The starting design was an antibody Fv set against a largely helical face of a stress-response A/B barrel domain-containing protein from Microbacterium.

Target sequence: MIRHIVMFQLASSDPAEKDAQVARAKTELEALVGVVPGLRSMEVTRNGAYEGANMDFMLVADFDDLAALEAYQVHPEHEKVAAYIGTIRSGRAAIDFEV

Starting design: VH: QITLKESGPTLVKPTQTLTLTCTVSGFSLTDYYVNWIRQPPGKALEWLGVILKDGYAYYNAAFMSRLTITKDNSKNQVVLTMNNMDPVDTATYYCARTGLLLQGKEFDYWGQGTLVTVSS VL: DIQMTQSPSSLSASVGDRVTITCKASQDIYFYLAWYQQKPGKAPKLLIYDTSTRFTGVPDRFSGSGYGTDFTFTISSLQPEDIATYFCQQAIIYPATFGQGTKLEIK

Predicted starting complex, target first:
Amino acid sequence: MIRHIVMFQLASSDPAEKDAQVARAKTELEALVGVVPGLRSMEVTRNGAYEGANMDFMLVADFDDLAALEAYQVHPEHEKVAAYIGTIRSGRAAIDFEV
Amino acid sequence: QITLKESGPTLVKPTQTLTLTCTVSGFSLTDYYVNWIRQPPGKALEWLGVILKDGYAYYNAAFMSRLTITKDNSKNQVVLTMNNMDPVDTATYYCARTGLLLQGKEFDYWGQGTLVTVSS
Amino acid sequence: DIQMTQSPSSLSASVGDRVTITCKASQDIYFYLAWYQQKPGKAPKLLIYDTSTRFTGVPDRFSGSGYGTDFTFTISSLQPEDIATYFCQQAIIYPATFGQGTKLEIK
Repeated sequence: MIRHIVMFQLASSDPAEKDAQVARAKTELEALVGVVPGLRSMEVTRNGAYEGANMDFMLVADFDDLAALEAYQVHPEHEKVAAYIGTIRSGRAAIDFEV
Repeated sequence: QITLKESGPTLVKPTQTLTLTCTVSGFSLTDYYVNWIRQPPGKALEWLGVILKDGYAYYNAAFMSRLTITKDNSKNQVVLTMNNMDPVDTATYYCARTGLLLQGKEFDYWGQGTLVTVSS
Repeated sequence: DIQMTQSPSSLSASVGDRVTITCKASQDIYFYLAWYQQKPGKAPKLLIYDTSTRFTGVPDRFSGSGYGTDFTFTISSLQPEDIATYFCQQAIIYPATFGQGTKLEIK
């Protein structure tokens, strides 16, 4: 099983706008479970401390294997969410590993 | 220096299988996606498919029943196989690179292309 | 699939002229739009990505703007070496789709 963790920094400086953006990202990302084959779980978490210094939110997703993770990266429903996130983020960092 | 180069037959008969090889230099196939794109004479470019870092291939639905894209990371080669060629498949075939560090699906480096003619 | 429509299909201009080419997407692509230059018998070259970001080594006279469905590519002062076909590409989703191209000629 592959764990995929991505942290995002948002371009906005307005906390209310950030919260709304994360709420939308959470809804759309978590809805991919049961839609994208081999995606077992998805959890989106808003940063709770050190606002401005920390990244703004993260996802933690588990995949059956590396092939499932690669299929997810090109899946049309994932691509729609990724395109939205690309319009609101100013930074991204990721790590992938076996669990 | 980043280079991509297509090689293979330039003339194919109808119903035959086309096999093209893209040889890359200046980057690793474990770090970047490689795409196949064709251009029929005087027409727009058509994206055929992509092969990802770990060998997952994704195809344009219009061609997917006839396409296979594979790679050998150690040989720096990406291979396109297209079955049941028809005269309408006459085009210049390109391989082109994208990377995971780019936001979009644009193609930053292209091979010179190889013209494949399908005729009896 | 997202359809990309360019205008005009061909264009004649003089050295030093400002050239403008437009591209329309059949649905919202935000800023995920690239522009390419293709000279006769050559592979395409990436000029601009993310609507307005110039690729490495691309001269300042090439620029892009737009958002959503309507995009513009501009050459601020046409040079002789700019004779080529120019086309846009939506870079938001697979399959990647391209405009039909604008053939640029010098008067």

All structures and binding effects described here were computed by a structure prediction model, and none was measured at the bench. Numbering is sequential along each chain.

Heavy-chain CDR-H2 lay over target L66, E70, A71 and V74, while heavy-chain Y33 reached target Q73 and heavy-chain K105 formed a salt bridge with target E79. The aromatic residues of light-chain CDR-L1 covered target A83, G86 and T87, and CDR-L3 touched target V74 and A83.

## Candidate 1: light-chain Y32F

Light-chain Y32F, in CDR-L1, scored far below the starting design. The tyrosine had rested on target A83 and hydrogen-bonded to its backbone, and with phenylalanine the antibody could not be placed reliably. Since only the hydroxyl was removed, that bond probably helped anchor the loop.

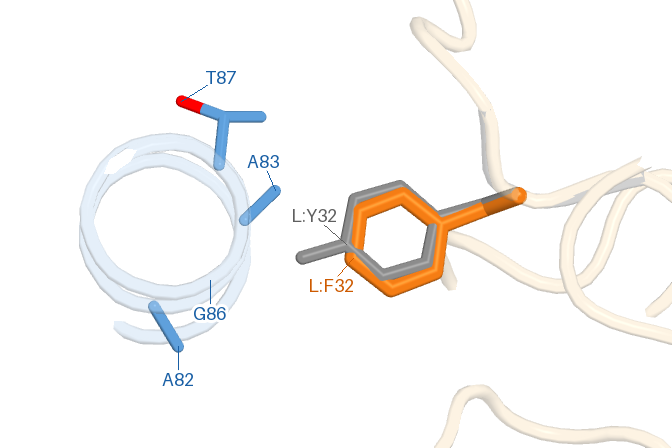
Light-chain Y32F is overlaid on the earlier pose, with the old side chain gray, the new one orange, and target A82, A83, G86 and T87 blue. Each close-up shows one of several predicted models, with close polar atoms joined by dashes; the text counts only contacts that most of the models share.

## Candidate 2: heavy-chain Y33E

Heavy-chain Y33E, in CDR-H1, was predicted to be very damaging. The tyrosine had hydrogen-bonded to target Q73, whereas the variant gave no dependable complex. Glutamate can also accept hydrogen bonds, but it is shorter, and its charge may have been unwelcome on a helix carrying target E70.

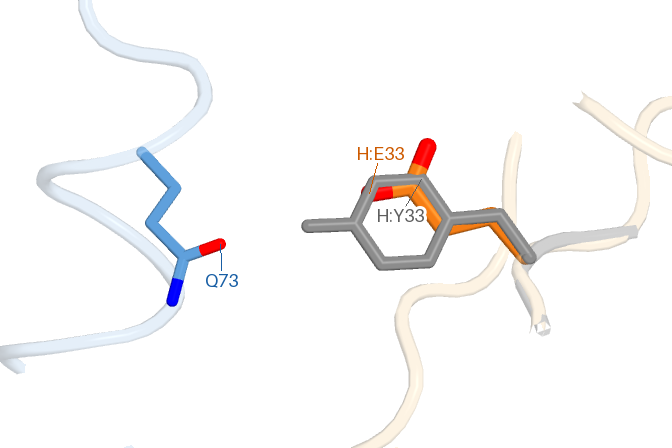
Heavy-chain Y33E is laid onto the earlier pose beside target Q73.

## Candidate 3: heavy-chain Y58V

The CDR-H2 swap heavy-chain Y58V brought a large predicted loss. The ring had leaned against target V74, and with valine the antibody's placement became uncertain. Valine should be a reasonable partner for another valine, so the old contact did not explain the result.

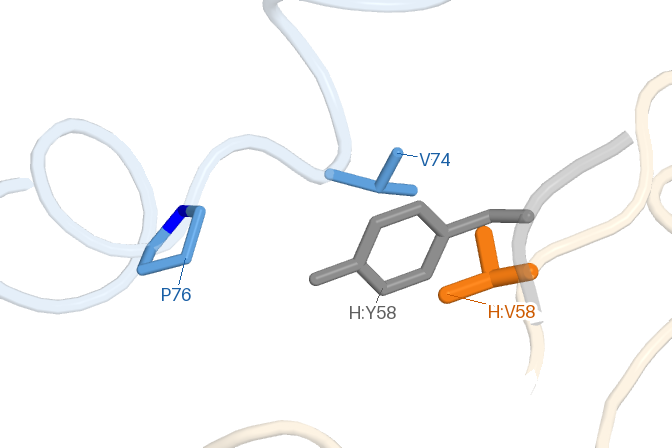
Heavy-chain Y58V is shown with target V74 and P76.

## Candidate 4: heavy-chain Y56N

Heavy-chain Y56N, in the same loop, was predicted to be very harmful. The tyrosine had spread across target E70, A71 and V74, with a backbone hydrogen bond to E70. No trustworthy arrangement emerged for asparagine, which was presumably too small and polar to cover that surface.

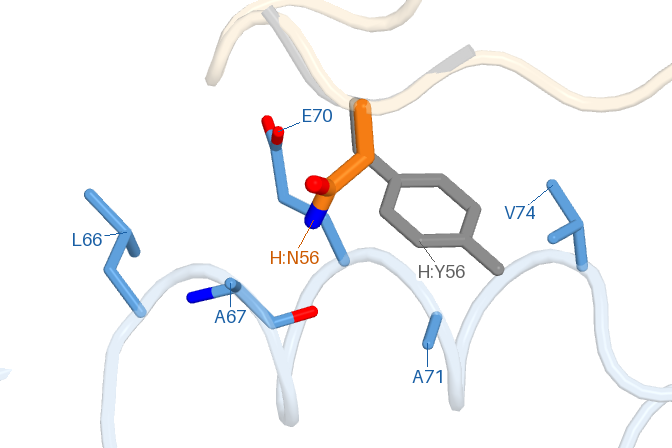
Heavy-chain Y56N is superimposed on the earlier pose near target E70, A71 and V74.

## Candidate 5: heavy-chain L52N

With heavy-chain L52N, the design scored far below the start. This CDR-H2 leucine had nestled against target E70 and V74, and the variant had no well-defined position on the target. An amide of similar size was probably a poor substitute for a hydrocarbon there.

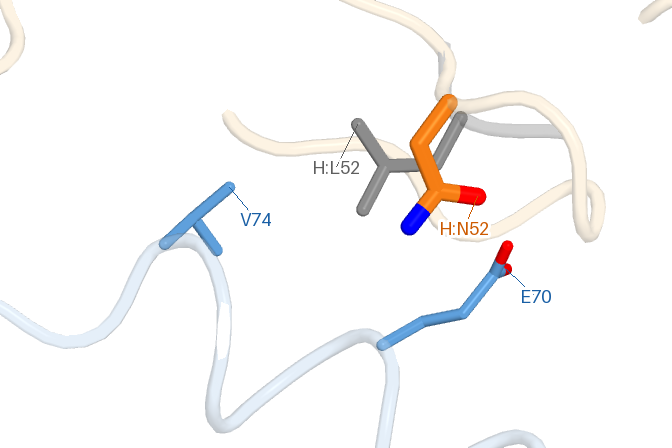
Heavy-chain L52N is overlaid on the earlier pose with target E70 and V74.

## Candidate 6: heavy-chain L52M

Heavy-chain L52M produced a large predicted loss as well. Leucine's contacts with target E70 and V74 again gave way to an unreliable model. Methionine is hydrophobic but longer and more flexible, which suggested that leucine's compact, branched shape mattered too.

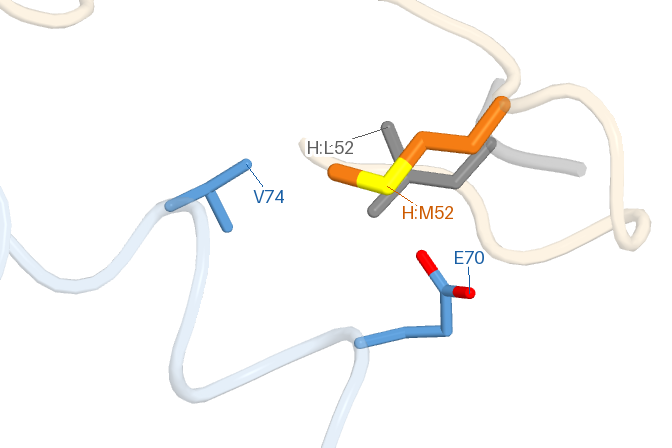
Heavy-chain L52M appears beside target E70 and V74.

## Candidate 7: light-chain Y30D

Light-chain Y30D, in CDR-L1, was predicted to be severely damaging. The ring had covered target A83 and T87, while the aspartate variant found no convincing seat. A short carboxylate would offer those methyl-bearing residues little surface and be costly to shield from water.

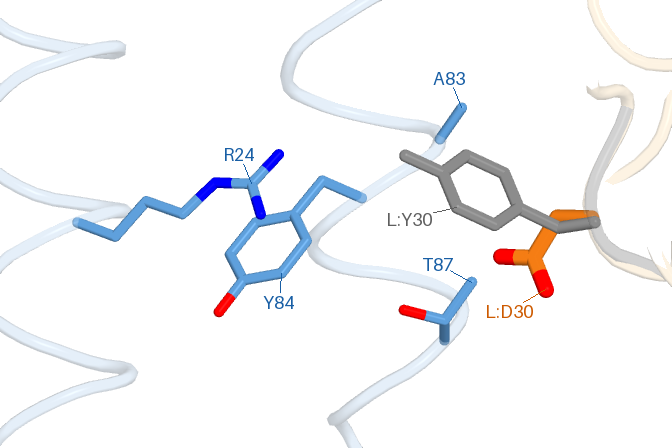
Light-chain Y30D is laid onto the earlier pose near target R24, A83, Y84 and T87.

## Candidate 8: heavy-chain D54V

Heavy-chain D54V, in CDR-H2, gave a large predicted gain and became the best design so far. The aspartate had touched target L66 and E70 and made a backbone hydrogen bond to E70, but it had also put two negative charges close together. Valine kept both contacts and the bond. Relief of the repulsion was the likely benefit, perhaps along with a better nonpolar match to target L66.

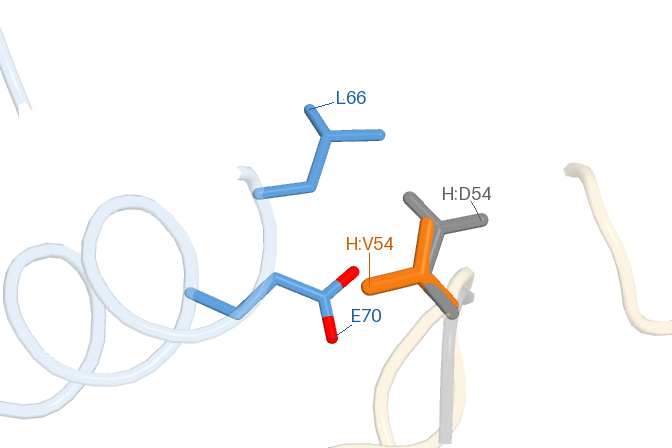
Heavy-chain D54V is shown with target L66 and E70.

## Candidate 9: heavy-chain Y56A

Heavy-chain Y56A scored far below the best design so far. The tyrosine's packing against target E70, A71 and V74 disappeared along with its backbone hydrogen bond, and alanine held no consistent contact. Heavy-chain K53 newly leaned on target E70, without making up the difference. As with asparagine here, the missing ring seemed to be the problem, and it may also have held the backbone in position.

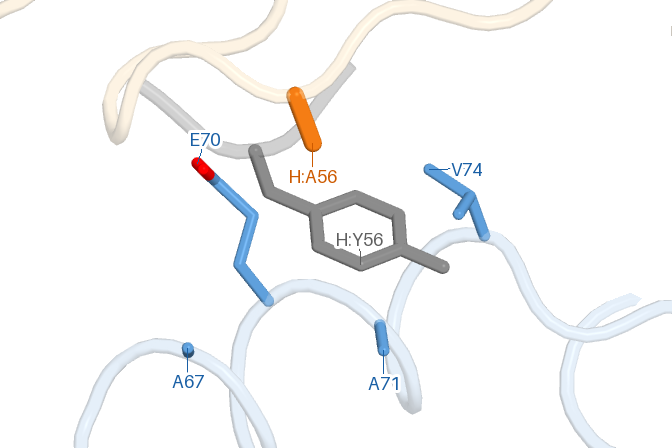
Heavy-chain Y56A appears with target A67, E70, A71 and V74.

## Candidate 10: heavy-chain K53P

Heavy-chain K53P was predicted to be helpful and was carried forward alongside D54V. Lysine had made a backbone hydrogen bond to target E70. Proline, which has no backbone NH, only grazed that residue, but heavy-chain G55 gained a backbone bond to it. Proline's restricted geometry may have favored a CDR-H2 turn that presented a different amide to the carboxylate.

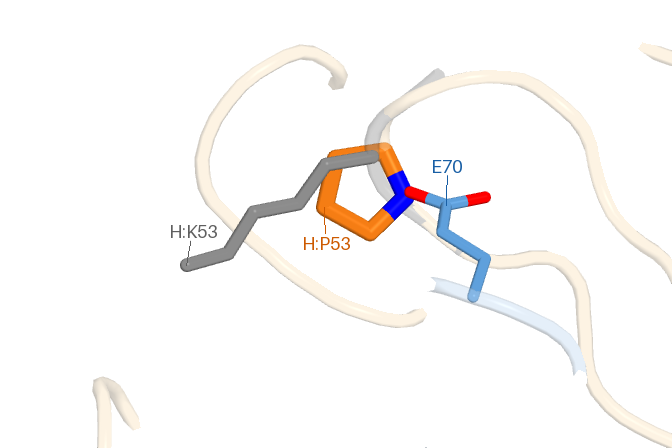
Heavy-chain K53P is drawn next to target E70.

## Candidate 11: heavy-chain V54N

Heavy-chain V54N was predicted to be harmful, so valine stayed. Asparagine retained the packing against target L66 and E70 and the backbone bond, and even added a hydrogen bond to E70. However, heavy-chain G55 lost its bond to target E70, and light-chain I93 lost contact with target E79. Since asparagine is also neutral, valine's nonpolar character probably contributed something beyond removing the charge.

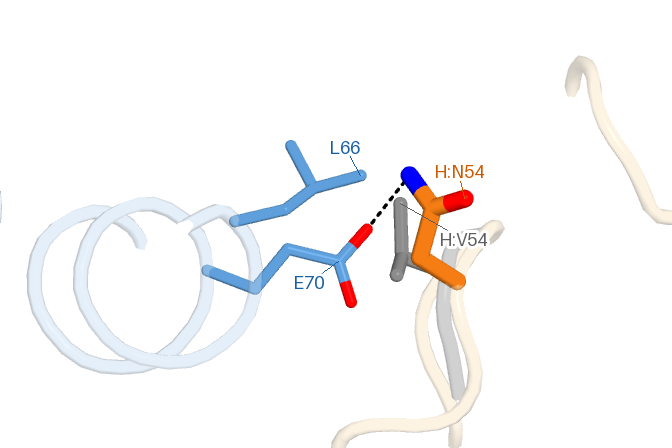
Heavy-chain V54N is shown beside target L66 and E70.

## Candidate 12: heavy-chain Y58L

Heavy-chain Y58L was predicted to be tolerated, scoring about level with the best design so far, and was not kept. Leucine met target V74 as tyrosine had. In this background, the contact apparently needed neither an aromatic ring nor a hydroxyl.

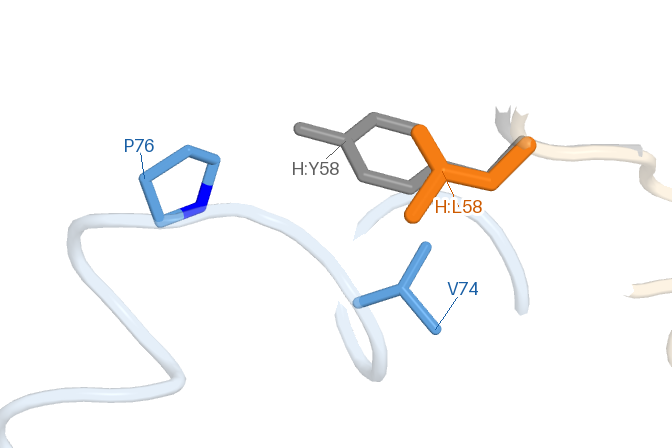
Heavy-chain Y58L appears with target V74 and P76.

## Candidate 13: heavy-chain Q103N

In CDR-H3, heavy-chain Q103N was predicted to be harmless but no improvement, and glutamine remained. Glutamine had only brushed target A82, G86 and R89. The shorter asparagine hydrogen-bonded to R89, in a target loop, while light-chain I93 lost its contact with target E79. The two changes may have offset each other.

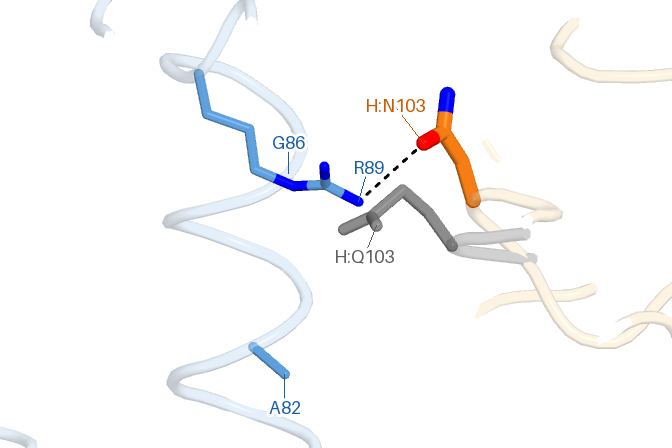
Heavy-chain Q103N is drawn with target A82, G86 and R89.

## Candidate 14: light-chain Y32E

Light-chain Y32E scored far below the best design so far. Tyrosine had supplied both packing and a hydrogen bond at target A83, and the glutamate variant could not be positioned with confidence. Like phenylalanine, a charged glutamate cannot donate a hydrogen bond to a backbone carbonyl, which could account for both results.

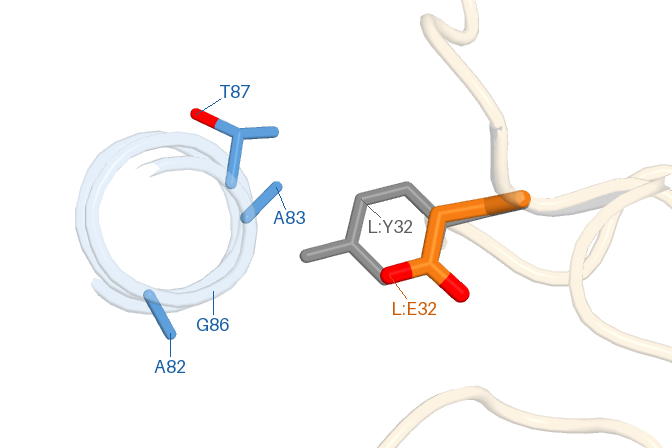
Light-chain Y32E is superimposed on the earlier pose beside target A82, A83, G86 and T87.

## Candidate 15: heavy-chain Y58A

Heavy-chain Y58A was predicted to be advantageous and joined the swaps carried forward. Alanine still touched target V74, as the much larger tyrosine had, so the contacts offered no clear reason. Size alone did not fit either, given that leucine was neutral and valine scored poorly. Valine, however, had been tried before heavy-chain D54V and K53P, so the surrounding loop may have mattered.

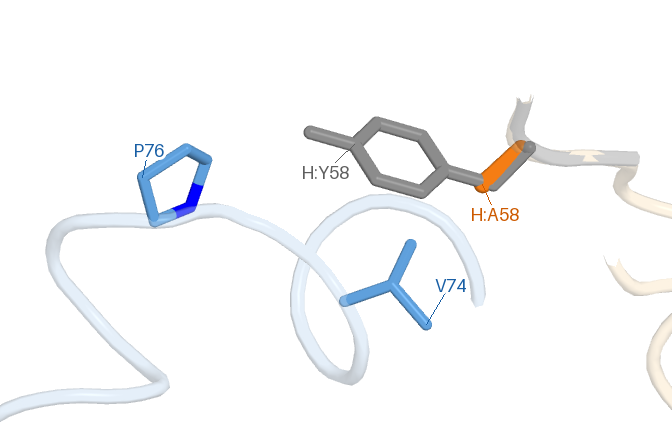
Heavy-chain Y58A is shown near target V74 and P76.

## Candidate 16: heavy-chain L52W

Heavy-chain L52W led to a large predicted loss. Leucine had fitted against target E70 and V74, whereas tryptophan left the complex poorly defined. The indole was probably too bulky, consistent with the preference for leucine's shape and chemistry seen with methionine and asparagine.

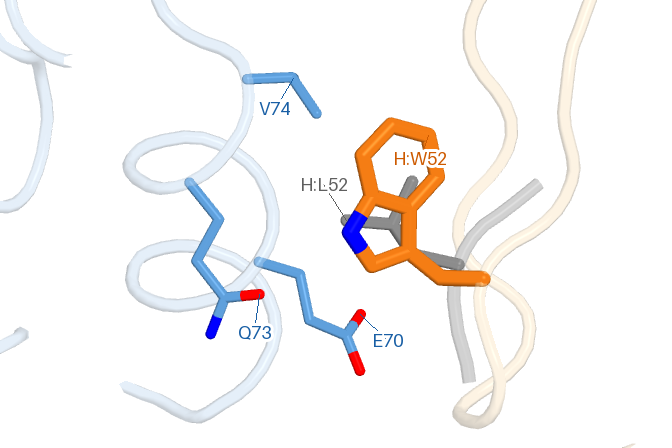
Heavy-chain L52W appears with target E70, Q73 and V74.

## The final design and what the target favors

The best design overall was candidate 15, which carried heavy-chain K53P, D54V and Y58A. It scored far above the start, and its interface was predicted with confidence.

Final design: VH: QITLKESGPTLVKPTQTLTLTCTVSGFSLTDYYVNWIRQPPGKALEWLGVILPVGYAAYNAAFMSRLTITKDNSKNQVVLTMNNMDPVDTATYYCARTGLLLQGKEFDYWGQGTLVTVSS VL: DIQMTQSPSSLSASVGDRVTITCKASQDIYFYLAWYQQKPGKAPKLLIYDTSTRFTGVPDRFSGSGYGTDFTFTISSLQPEDIATYFCQQAIIYPATFGQGTKLEIK

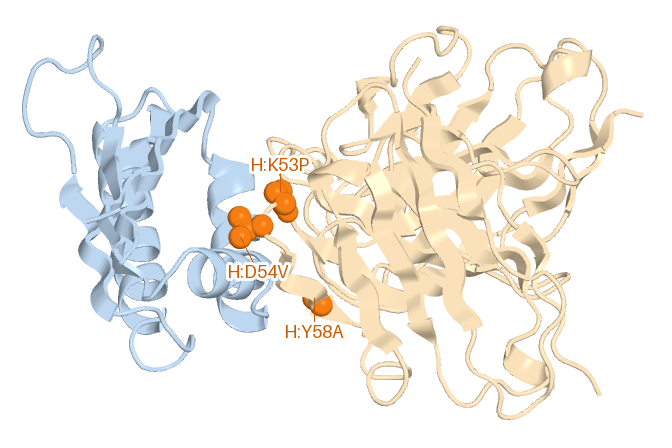
The final complex is shown with the target pale blue, the binder pale orange, and the side chains that differ from the start as orange spheres.

Around target E70, the predictions favored backbone hydrogen bonds from heavy-chain V54, G55 and Y56, with proline at heavy-chain 53 and nonpolar packing toward target L66, A71 and V74. That meant leucine at heavy-chain 52, valine over aspartate or asparagine at 54, and tyrosine at 56, while alanine served best at 58 in the altered loop.

Around target A83 and T87, they favored the tyrosine at light-chain 30 and both ring and hydroxyl at light-chain 32. The final model also had heavy-chain K105 paired with target E79, heavy-chain Q103 bonded to target G86 and R89, and packing from light-chain F31, I92, I93 and Y94. Of those, only Q103 was varied, and it tolerated asparagine.

The predictions argued against acidic side chains at heavy-chain 54 or light-chain 30 and 32, and also at heavy-chain 33, although that tyrosine was not among the final contacts. They likewise disfavored shrinking heavy-chain Y56, or replacing heavy-chain L52 with a polar, more flexible or bulkier residue.